The target, a DUF4871 domain-containing protein from Bacillaceae, posed a problem of mixed chemistry. Its site combined hydrophobic side chains, acidic and basic residues, and exposed backbone. A binder had to cover the greasy surfaces while leaving the polar groups among them with suitable partners.

Target sequence: MQNIDWEVSETFNSGSYVMRGLPEKIGLIDAPFKKSIVKKYMWHFWGDIPDGELTVLAIREGSNEIVPALIVPSPEEERFVWTYDSPGGPNNGADASLPSNMQLDKKGKWALLVYLGEKYFDNIVVEVN

Starting nanobody (VHH): QVQLQESGGGTVQPGGSLKLSCSAAPERTSSLKQMGWFRQAPGQEREFVAGILLTFDFTYYADSVKGRFTISRDNAMNAVYLQMNSVKAEDTAVYYCAASDGAVDLRKAEDVEYWGQGTQVTVSS

Here is the predicted structure of the unmutated complex.
């Protein structure tokens, strides 16, 4: 089990954006998370970045349940997935970047546990309102 | 082509326990990402019970079984198990092993790529 620090991740500047995460490691362009709202978020990665697909395991503070957070479009309905595309090249001051849609269905603090190529990379704690 | 074989079904008293098994063949050519269990009671649609992300050993459950059922895997045997504890009459159903090569969450039967043939579980007083 990853050791989660349940303080909302700090913000920092990269390129022309404010990001939330860990400077020089991982960040999302900072944007609100609202309960049960699908929105596009821009992932950014720095350093020694494993090759492979993005997997996000989401857990809410006080919960034992790990749930998917990534959303893919579908003609009939949007679908939760565990794993999405591989990160692309440098962008916004980061060594790699990747957009993804996400949805979190309950209010509170959430840890987004990030794996790249099935290797744990880091986590970001966000507040869902 | 993946074939799933269930075993371990049978009759159990309310409050009792039962362990179901599912093995995938051929073991060495399998590229499965997820395995899980669905169930179907008479007159009902197949409903999700439990799933496991094989690479990550992460498990997830339907609300109706959370805390009572546990899915697990045997790394050496390419098999998954469903430990059913504190069973209720409502758990009576045919239990199907399910699997997928893909990343889509297995909570819907339509996202299952491979089905087993089913094993009956009967909870009777």
């Amino acid at each position: 089990m990853q050791n989660i620090d349940w303080e909302v991740s700090e913000t920092f500047n990269s390129g022309s954006y404010v990001m939330r995460g860990l400077p020089e490691k991982i960040g999302l362009i900072d944007a609100p998370f609202k309960k049960s709202i699908v929105k596009k978020y821009m992932w950014h990665f720095w350093g020694d970045i494993p090759d492979g697909e993005l997997t996000v395991l989401a857990i809410r503070e006080g919960s034992n349940e790990i749930v998917p957070a990534l959303i893919v479009p579908s003609p009939e309905e949007e679908r939760f997935v565990w794993t999405y595309d591989s990160p692309g090249g440098p962008n916004n001051g980061a060594d790699a970047s990747l957009p993804s849609n996400m949805q979190l269905d309950k209010k509170g603090k959430w840890a987004l546990l990030v794996y790249l190529g099935e290797k744990y990379f880091d986590n970001i704690v966000v507040e869902v309102n | 082509q993946v074939q799933l074989q269930e075993s371990g079904g049978g009759t159990v008293q309310p409050g009792g326990s039962l362990k179901l098994s599912c093995s995938a063949a051929p073991e060495r050519t399998s590229s499965l990402k997820q395995m899980g269990w669905f169930r179907q009671a008479p007159g009902q649609e197949r409903e999700f019970v439990a799933g496991i992300l094989l690479t990550f050993d992460f498990t997830y459950y339907a609300d109706s079984v959370k805390g009572r059922f546990t899915i697990s895997r045997d790394n050496a045997m390419n098999a998954v198990y469903l430990q059913m504890n504190s069973v209720k009459a409502e758990d009576t159903a045919v239990y199907y092993c399910a699997a997928s090569d893909g990343a889509v969450d297995l909570r819907k039967a339509e996202d299952v790529e491979y089905w087993g043939q089913g094993t009956q579980v009967t909870v009777s007083s």

Residues are numbered sequentially along each chain, not by an antibody scheme. All structures and binding outcomes here were predicted, and none was measured. Each variant was built on and compared with the parent, the best design up to that point.

## Variant 1: Q34F

Q34, in the binder's CDR1, only grazed target W82. Following Q34F, the target was predicted to be bound less well than by the parent. No reliable pose emerged, so the contacts could not explain why, though the rigid ring may have been hard to accommodate. Q34 stayed.

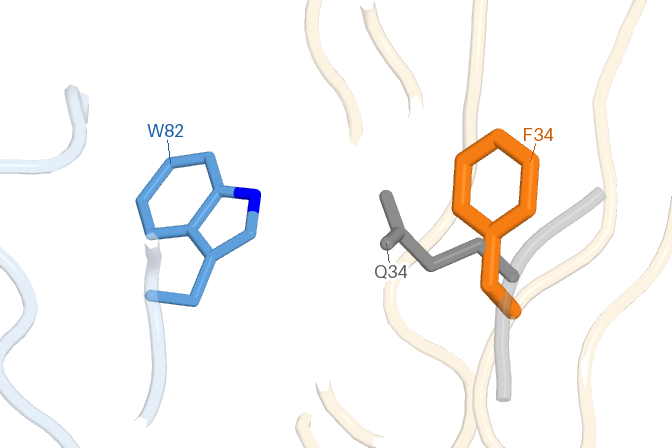
Q34F beside target W82, with the old side chain in gray, the new one in orange and the target in blue. Only one of the repeated predictions is pictured each time, with dashes for its possible hydrogen bonds; a bond that most other predictions lack is treated as absent in the text.

## Variant 2: F58V

Binder F58, in CDR2, lay against target L57, I66 and Y115. Carrying F58V, the modelled complex appeared far more stable than the parent's. Valine kept L57 and I66 but gave up Y115, while binder V104 in CDR3 gained contact with target V81. A smaller hydrophobe probably let the loops settle more closely. This variant became the parent.

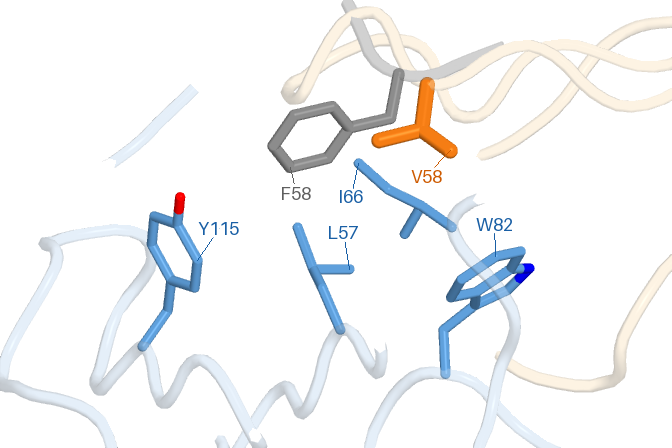
F58V with target L57, I66, W82 and Y115.

## Variant 3: T55R and F56I

In CDR2, binder T55 rested on target E118, and F56 on target T55, L57, Y115 and E118. Together, T55R and F56I were predicted to strengthen binding.

Both new residues kept those partners. Binder R107 gained a hydrogen bond to the backbone of target I66, although the binder's V58 lost I66, V104 lost V81, and K66 lost its salt bridge to E65. Isoleucine may have fitted the patch more compactly, and arginine may have suited the acidic surroundings, but their effects could not be separated. Both were carried forward.

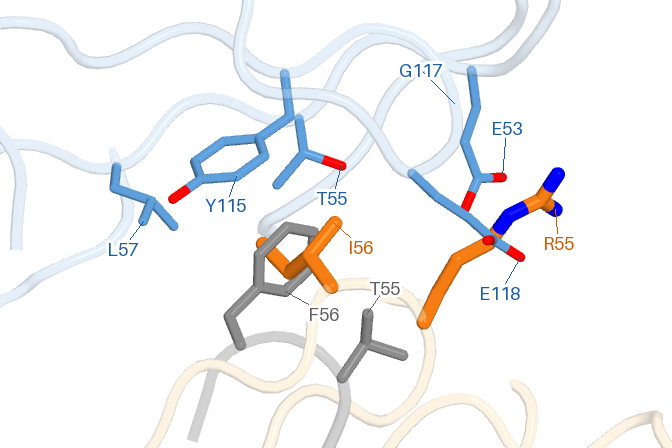
T55R and F56I with target E53, T55, L57, Y115, G117 and E118.

## Variant 4: A109R

Binder A109, in CDR3, had no persistent contact with the target. Following A109R, the target was expected to be bound about as well as by the parent. The arginine found no partner either. Binder R107 gained a salt bridge to target E65, perhaps offsetting the loss of V104's packing on target R79 and D105's backbone bond to target F80. The parent was retained.

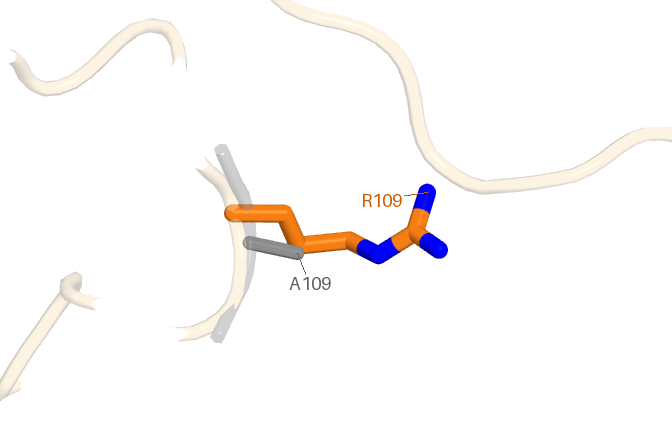
A109R, with no target residue close enough to draw.

## Variant 5: D105G

Binder D105, in CDR3, packed against target P68 and made a backbone-to-backbone hydrogen bond with F80. With D105G, the computed complex looked less stable than the parent's.

The backbone bond survived, but the P68 contact went. Binder I56 lost target L57, and R107 exchanged its bond to target I66 for a salt bridge to E65. The aspartate side chain may have helped hold the loop in position, and it was kept.

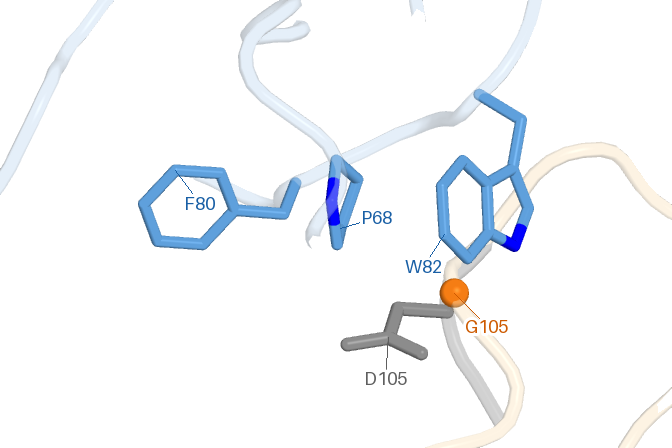
D105G with target P68, F80 and W82.

## Variant 6: R55T, G102E and R107Y

Binder R55 lay against target E118, G102 in CDR3 had no regular partner, and R107 bonded to the backbone of target I66. Combining R55T, G102E and R107Y weakened predicted binding sharply.

The threonine scarcely reached E118, and E102 found no partner. Y107 kept the I66 bond and added packing on target V67 and P68, while binder V104 traded target R79 for a backbone hydrogen bond to W82. Removing two arginines and adding a glutamate plausibly suited this acid-rich site poorly, though no single substitution could be blamed. The set was dropped.

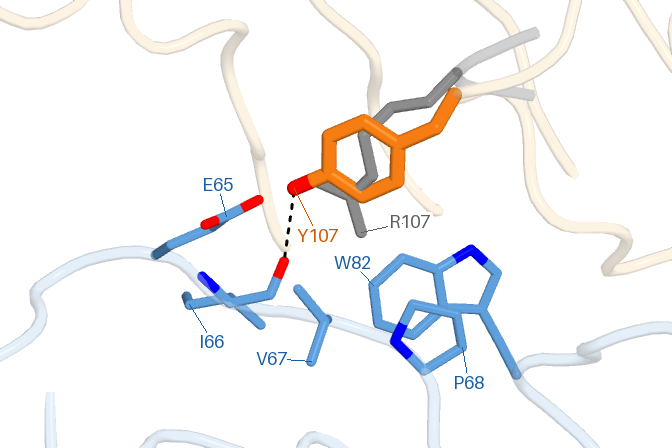
R107Y with target E65, I66, V67, P68 and W82.

## Variant 7: A103V and D105N

Binder A103, in CDR3, touched target V81 and T83 and paired backbones with W82, while D105 contacted target P68 and F80. After A103V and D105N, the model favored the parent for binding.

Both positions kept their contacts, and the binder's R55 and R107 even gained target E53 and E65, respectively. The contacts therefore did not explain the decline. Extra bulk at 103 or lost charge at 105 could have contributed, and neither was kept.

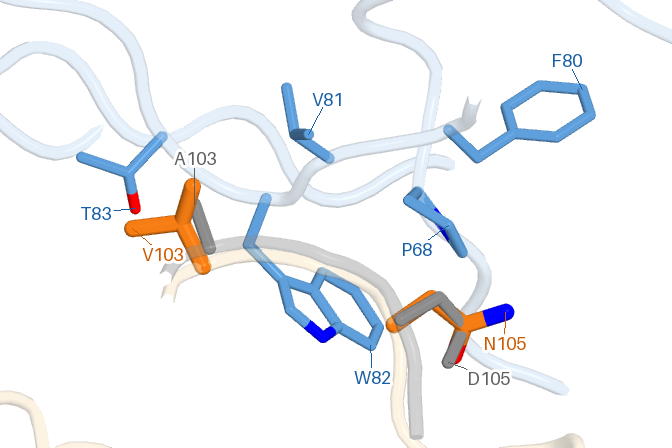
A103V and D105N with target P68, F80, V81, W82 and T83.

## Variant 8: L53E and Y60N

The binder's L53 and Y60, both in CDR2, packed against target W82. Carrying L53E and Y60N, the complex was predicted to be much less stable, and no dependable pose was found. A charged group and a short amide presumably made poor cover for the tryptophan ring, although neither was tested alone. The parent stood.

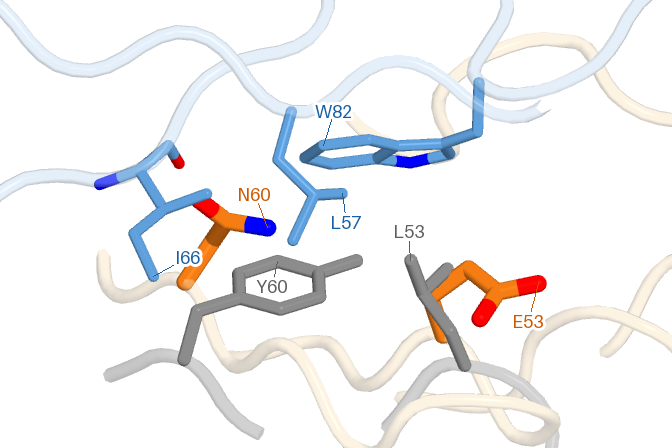
L53E and Y60N with target L57, I66 and W82.

## Variant 9: G102E

Binder G102 had no lasting contact with the target. On its own, the CDR3 substitution G102E improved predicted binding.

E102 formed a salt bridge with target R79, taking over from binder D111. Binder A103 gained packing on target W82, V104 a backbone hydrogen bond to it, and R107 a salt bridge to E65, while D105 lost its backbone bond to F80. The new charge pair probably reseated the loop. It had not formed in variant 6, suggesting that glutamate's benefit depended on the rest of the binder. This became the parent.

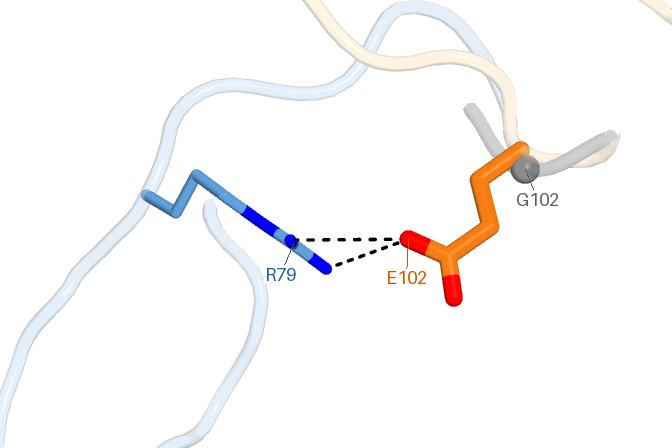
G102E with target R79.

## Variant 10: I56P

Binder I56 now sat against target L57, Y115 and E118. Following I56P, predicted binding was about level with the parent's. Proline exchanged L57 for target T55, and binder R55 gained a salt bridge to E118. The position seemed to tolerate different compact nonpolar residues, and I56 stayed.

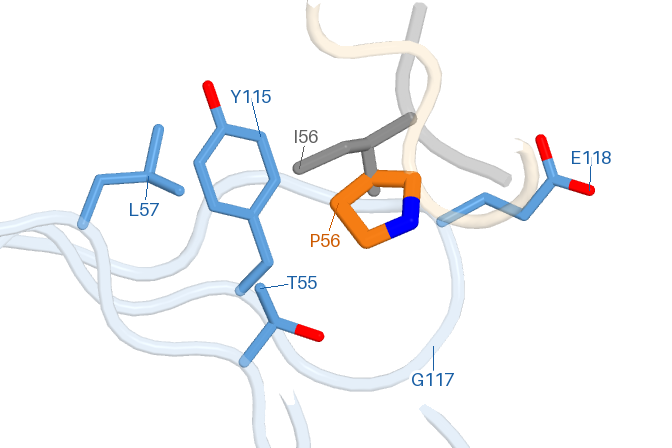
I56P with target T55, L57, Y115, G117 and E118.

## Variant 11: R55K, T59N and R107Y

Binder R55 touched target E118, T59 in CDR2 brushed I66, and R107 engaged both E65 and the I66 backbone. With R55K, T59N and R107Y, the modelled complex appeared far less stable.

K55 kept E118 and added a salt bridge to target E53, while N59 remained marginal. Y107 again bonded to I66 and packed on V67 and P68, but the E65 salt bridge was gone, and binder D63 now lay near that like charge. Both sets containing R107Y had fared badly, suggesting without proving that packing could not replace positive charge here. None of the three was kept.

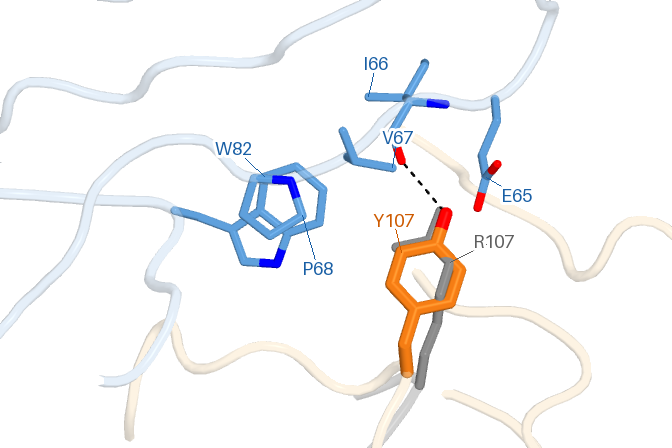
R107Y with target E65, I66, V67, P68 and W82.

## Variant 12: E102M and D105L

Binder E102 paired with target R79, and D105 rested on P68. The CDR3 pair E102M and D105L greatly weakened computed binding.

M102 had no steady partner. L105 packed on target P68, F80 and W82 and restored the F80 backbone bond, but the binder's A103 lost its packing on W82, V104 its hydrogen bond there, and R107 its E65 salt bridge. Losing the R79 pairing and crowding the loop were both plausible causes. The parent was unchanged.

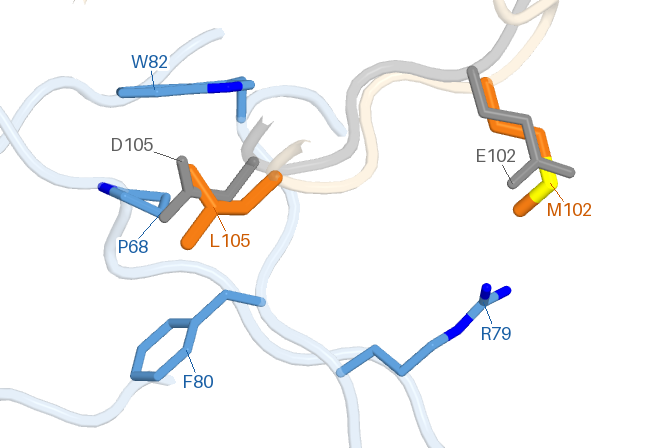
E102M and D105L with target P68, R79, F80 and W82.

## Variant 13: D105V

Binder D105 had target P68 as its only steady partner. Following D105V, the target was predicted to be bound far less well.

Valine touched target P68, F80, V81 and W82 and bonded to the F80 backbone. However, binder E102 ceded R79 to D111, A103 lost packing on W82, and I56 lost L57. Binder D63 and E110 also came near the like charges of target E65 and E77. Local packing apparently came at the cost of the wider fit. Every variant replacing D105 had fallen behind, and it stayed.

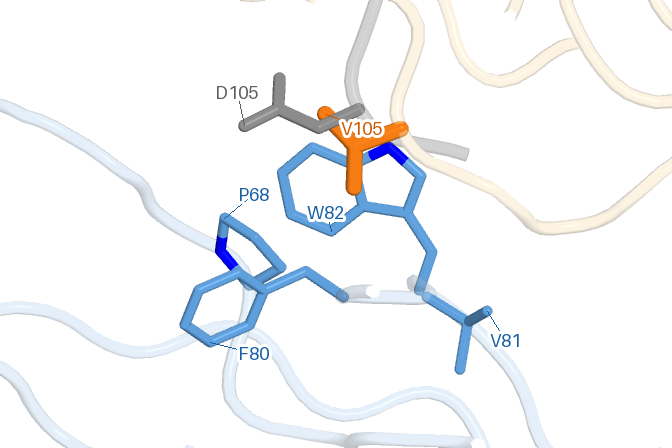
D105V with target P68, F80, V81 and W82.

## Variant 14: Q34I, R107N and D111N

In this parent, binder Q34 hydrogen-bonded to target W82, R107 held E65 and I66, and D111 in CDR3 grazed R79. Carrying Q34I, R107N and D111N, the complex appeared less stable in prediction.

I34 and N111 made only glancing contacts, N107 had no steady ones, and binder I56 lost target L57. The missing polar bonds at 34 and 107 were a likely cause, consistent with earlier variants at both positions. The set was discarded.

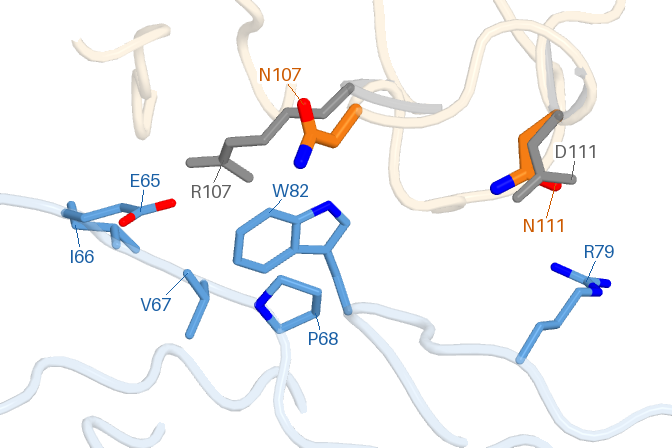
R107N and D111N with target E65, I66, V67, P68, R79 and W82.

## Variant 15: T59L

Binder T59 only skimmed target I66. The CDR2 substitution T59L reduced predicted binding. Leucine made no stable contact, and binder I56 shifted from target L57 to target T55. The larger side chain may have disturbed the loop indirectly, and it was not adopted.

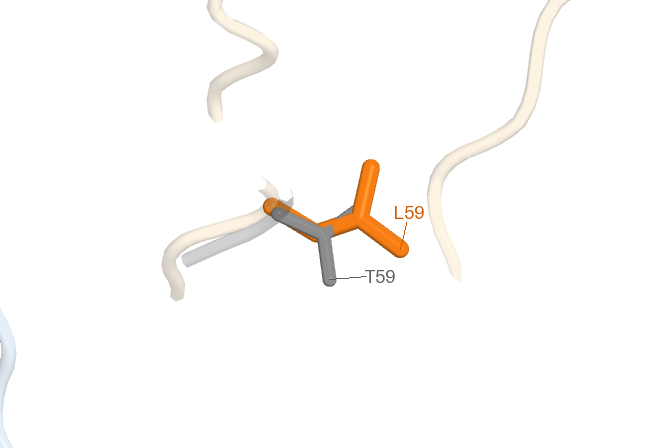
T59L, with no target residue near enough to show.

## Variant 16: L32F, T59A and E110S

Binder L32 in CDR1 and E110 in CDR3 had no steady contacts, and T59 brushed target I66. Following L32F, T59A and E110S, the target was predicted to be bound better than by the parent.

None of the three gained a contact, and binder R55 lost target E118, so the contacts did not account for the improvement. Removing an acid that had sometimes approached target E77 may have helped, as may altered loop shape. All three were kept.

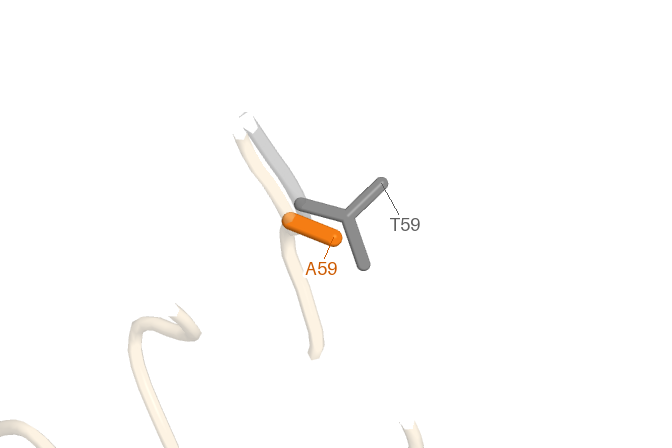
T59A, with no target residue within drawing range.

## The final design and the site's preferences

Variant 16 was the best design overall, with a confidently modelled interface and far better predicted binding than the start. It carried L32F, T55R, F56I, F58V, T59A, G102E and E110S.

Final sequence: QVQLQESGGGTVQPGGSLKLSCSAAPERTSSFKQMGWFRQAPGQEREFVAGILLRIDVAYYADSVKGRFTISRDNAMNAVYLQMNSVKAEDTAVYYCAASDEAVDLRKASDVEYWGQGTQVTVSS

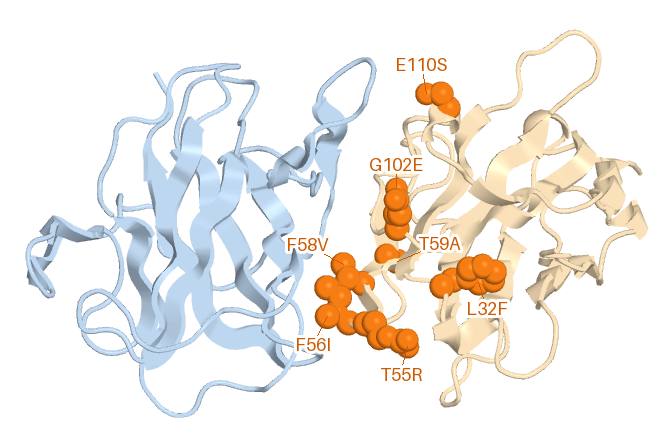
The final complex, with the target in pale blue, the binder in pale orange and the side chains that differ from the start as orange spheres.

The predictions favored compact hydrophobes at binder 56 and 58, over the target patch formed by L57 and Y115. Target W82 was best covered by the binder's L53, Y60, Q34 and a small A103, with backbone hydrogen bonds from A103 and V104.

Around this core, the models favored matched charges: binder E102 for target R79, and R107 for E65 and the I66 backbone. Binder K33 and K108 also paired with target E53 and E77, though neither was varied. Aspartate remained the preferred residue at binder 105, beside target P68.

The predictions argued against hydrophobes or glycine at binder 105, phenylalanine at 34 or 58, and leucine at 59. Less certainly, because these came in combinations, they disfavored neutralizing 107 and placing small polar or charged residues at 53 and 60. Added packing was repeatedly a poor trade when nearby charges lost their partners.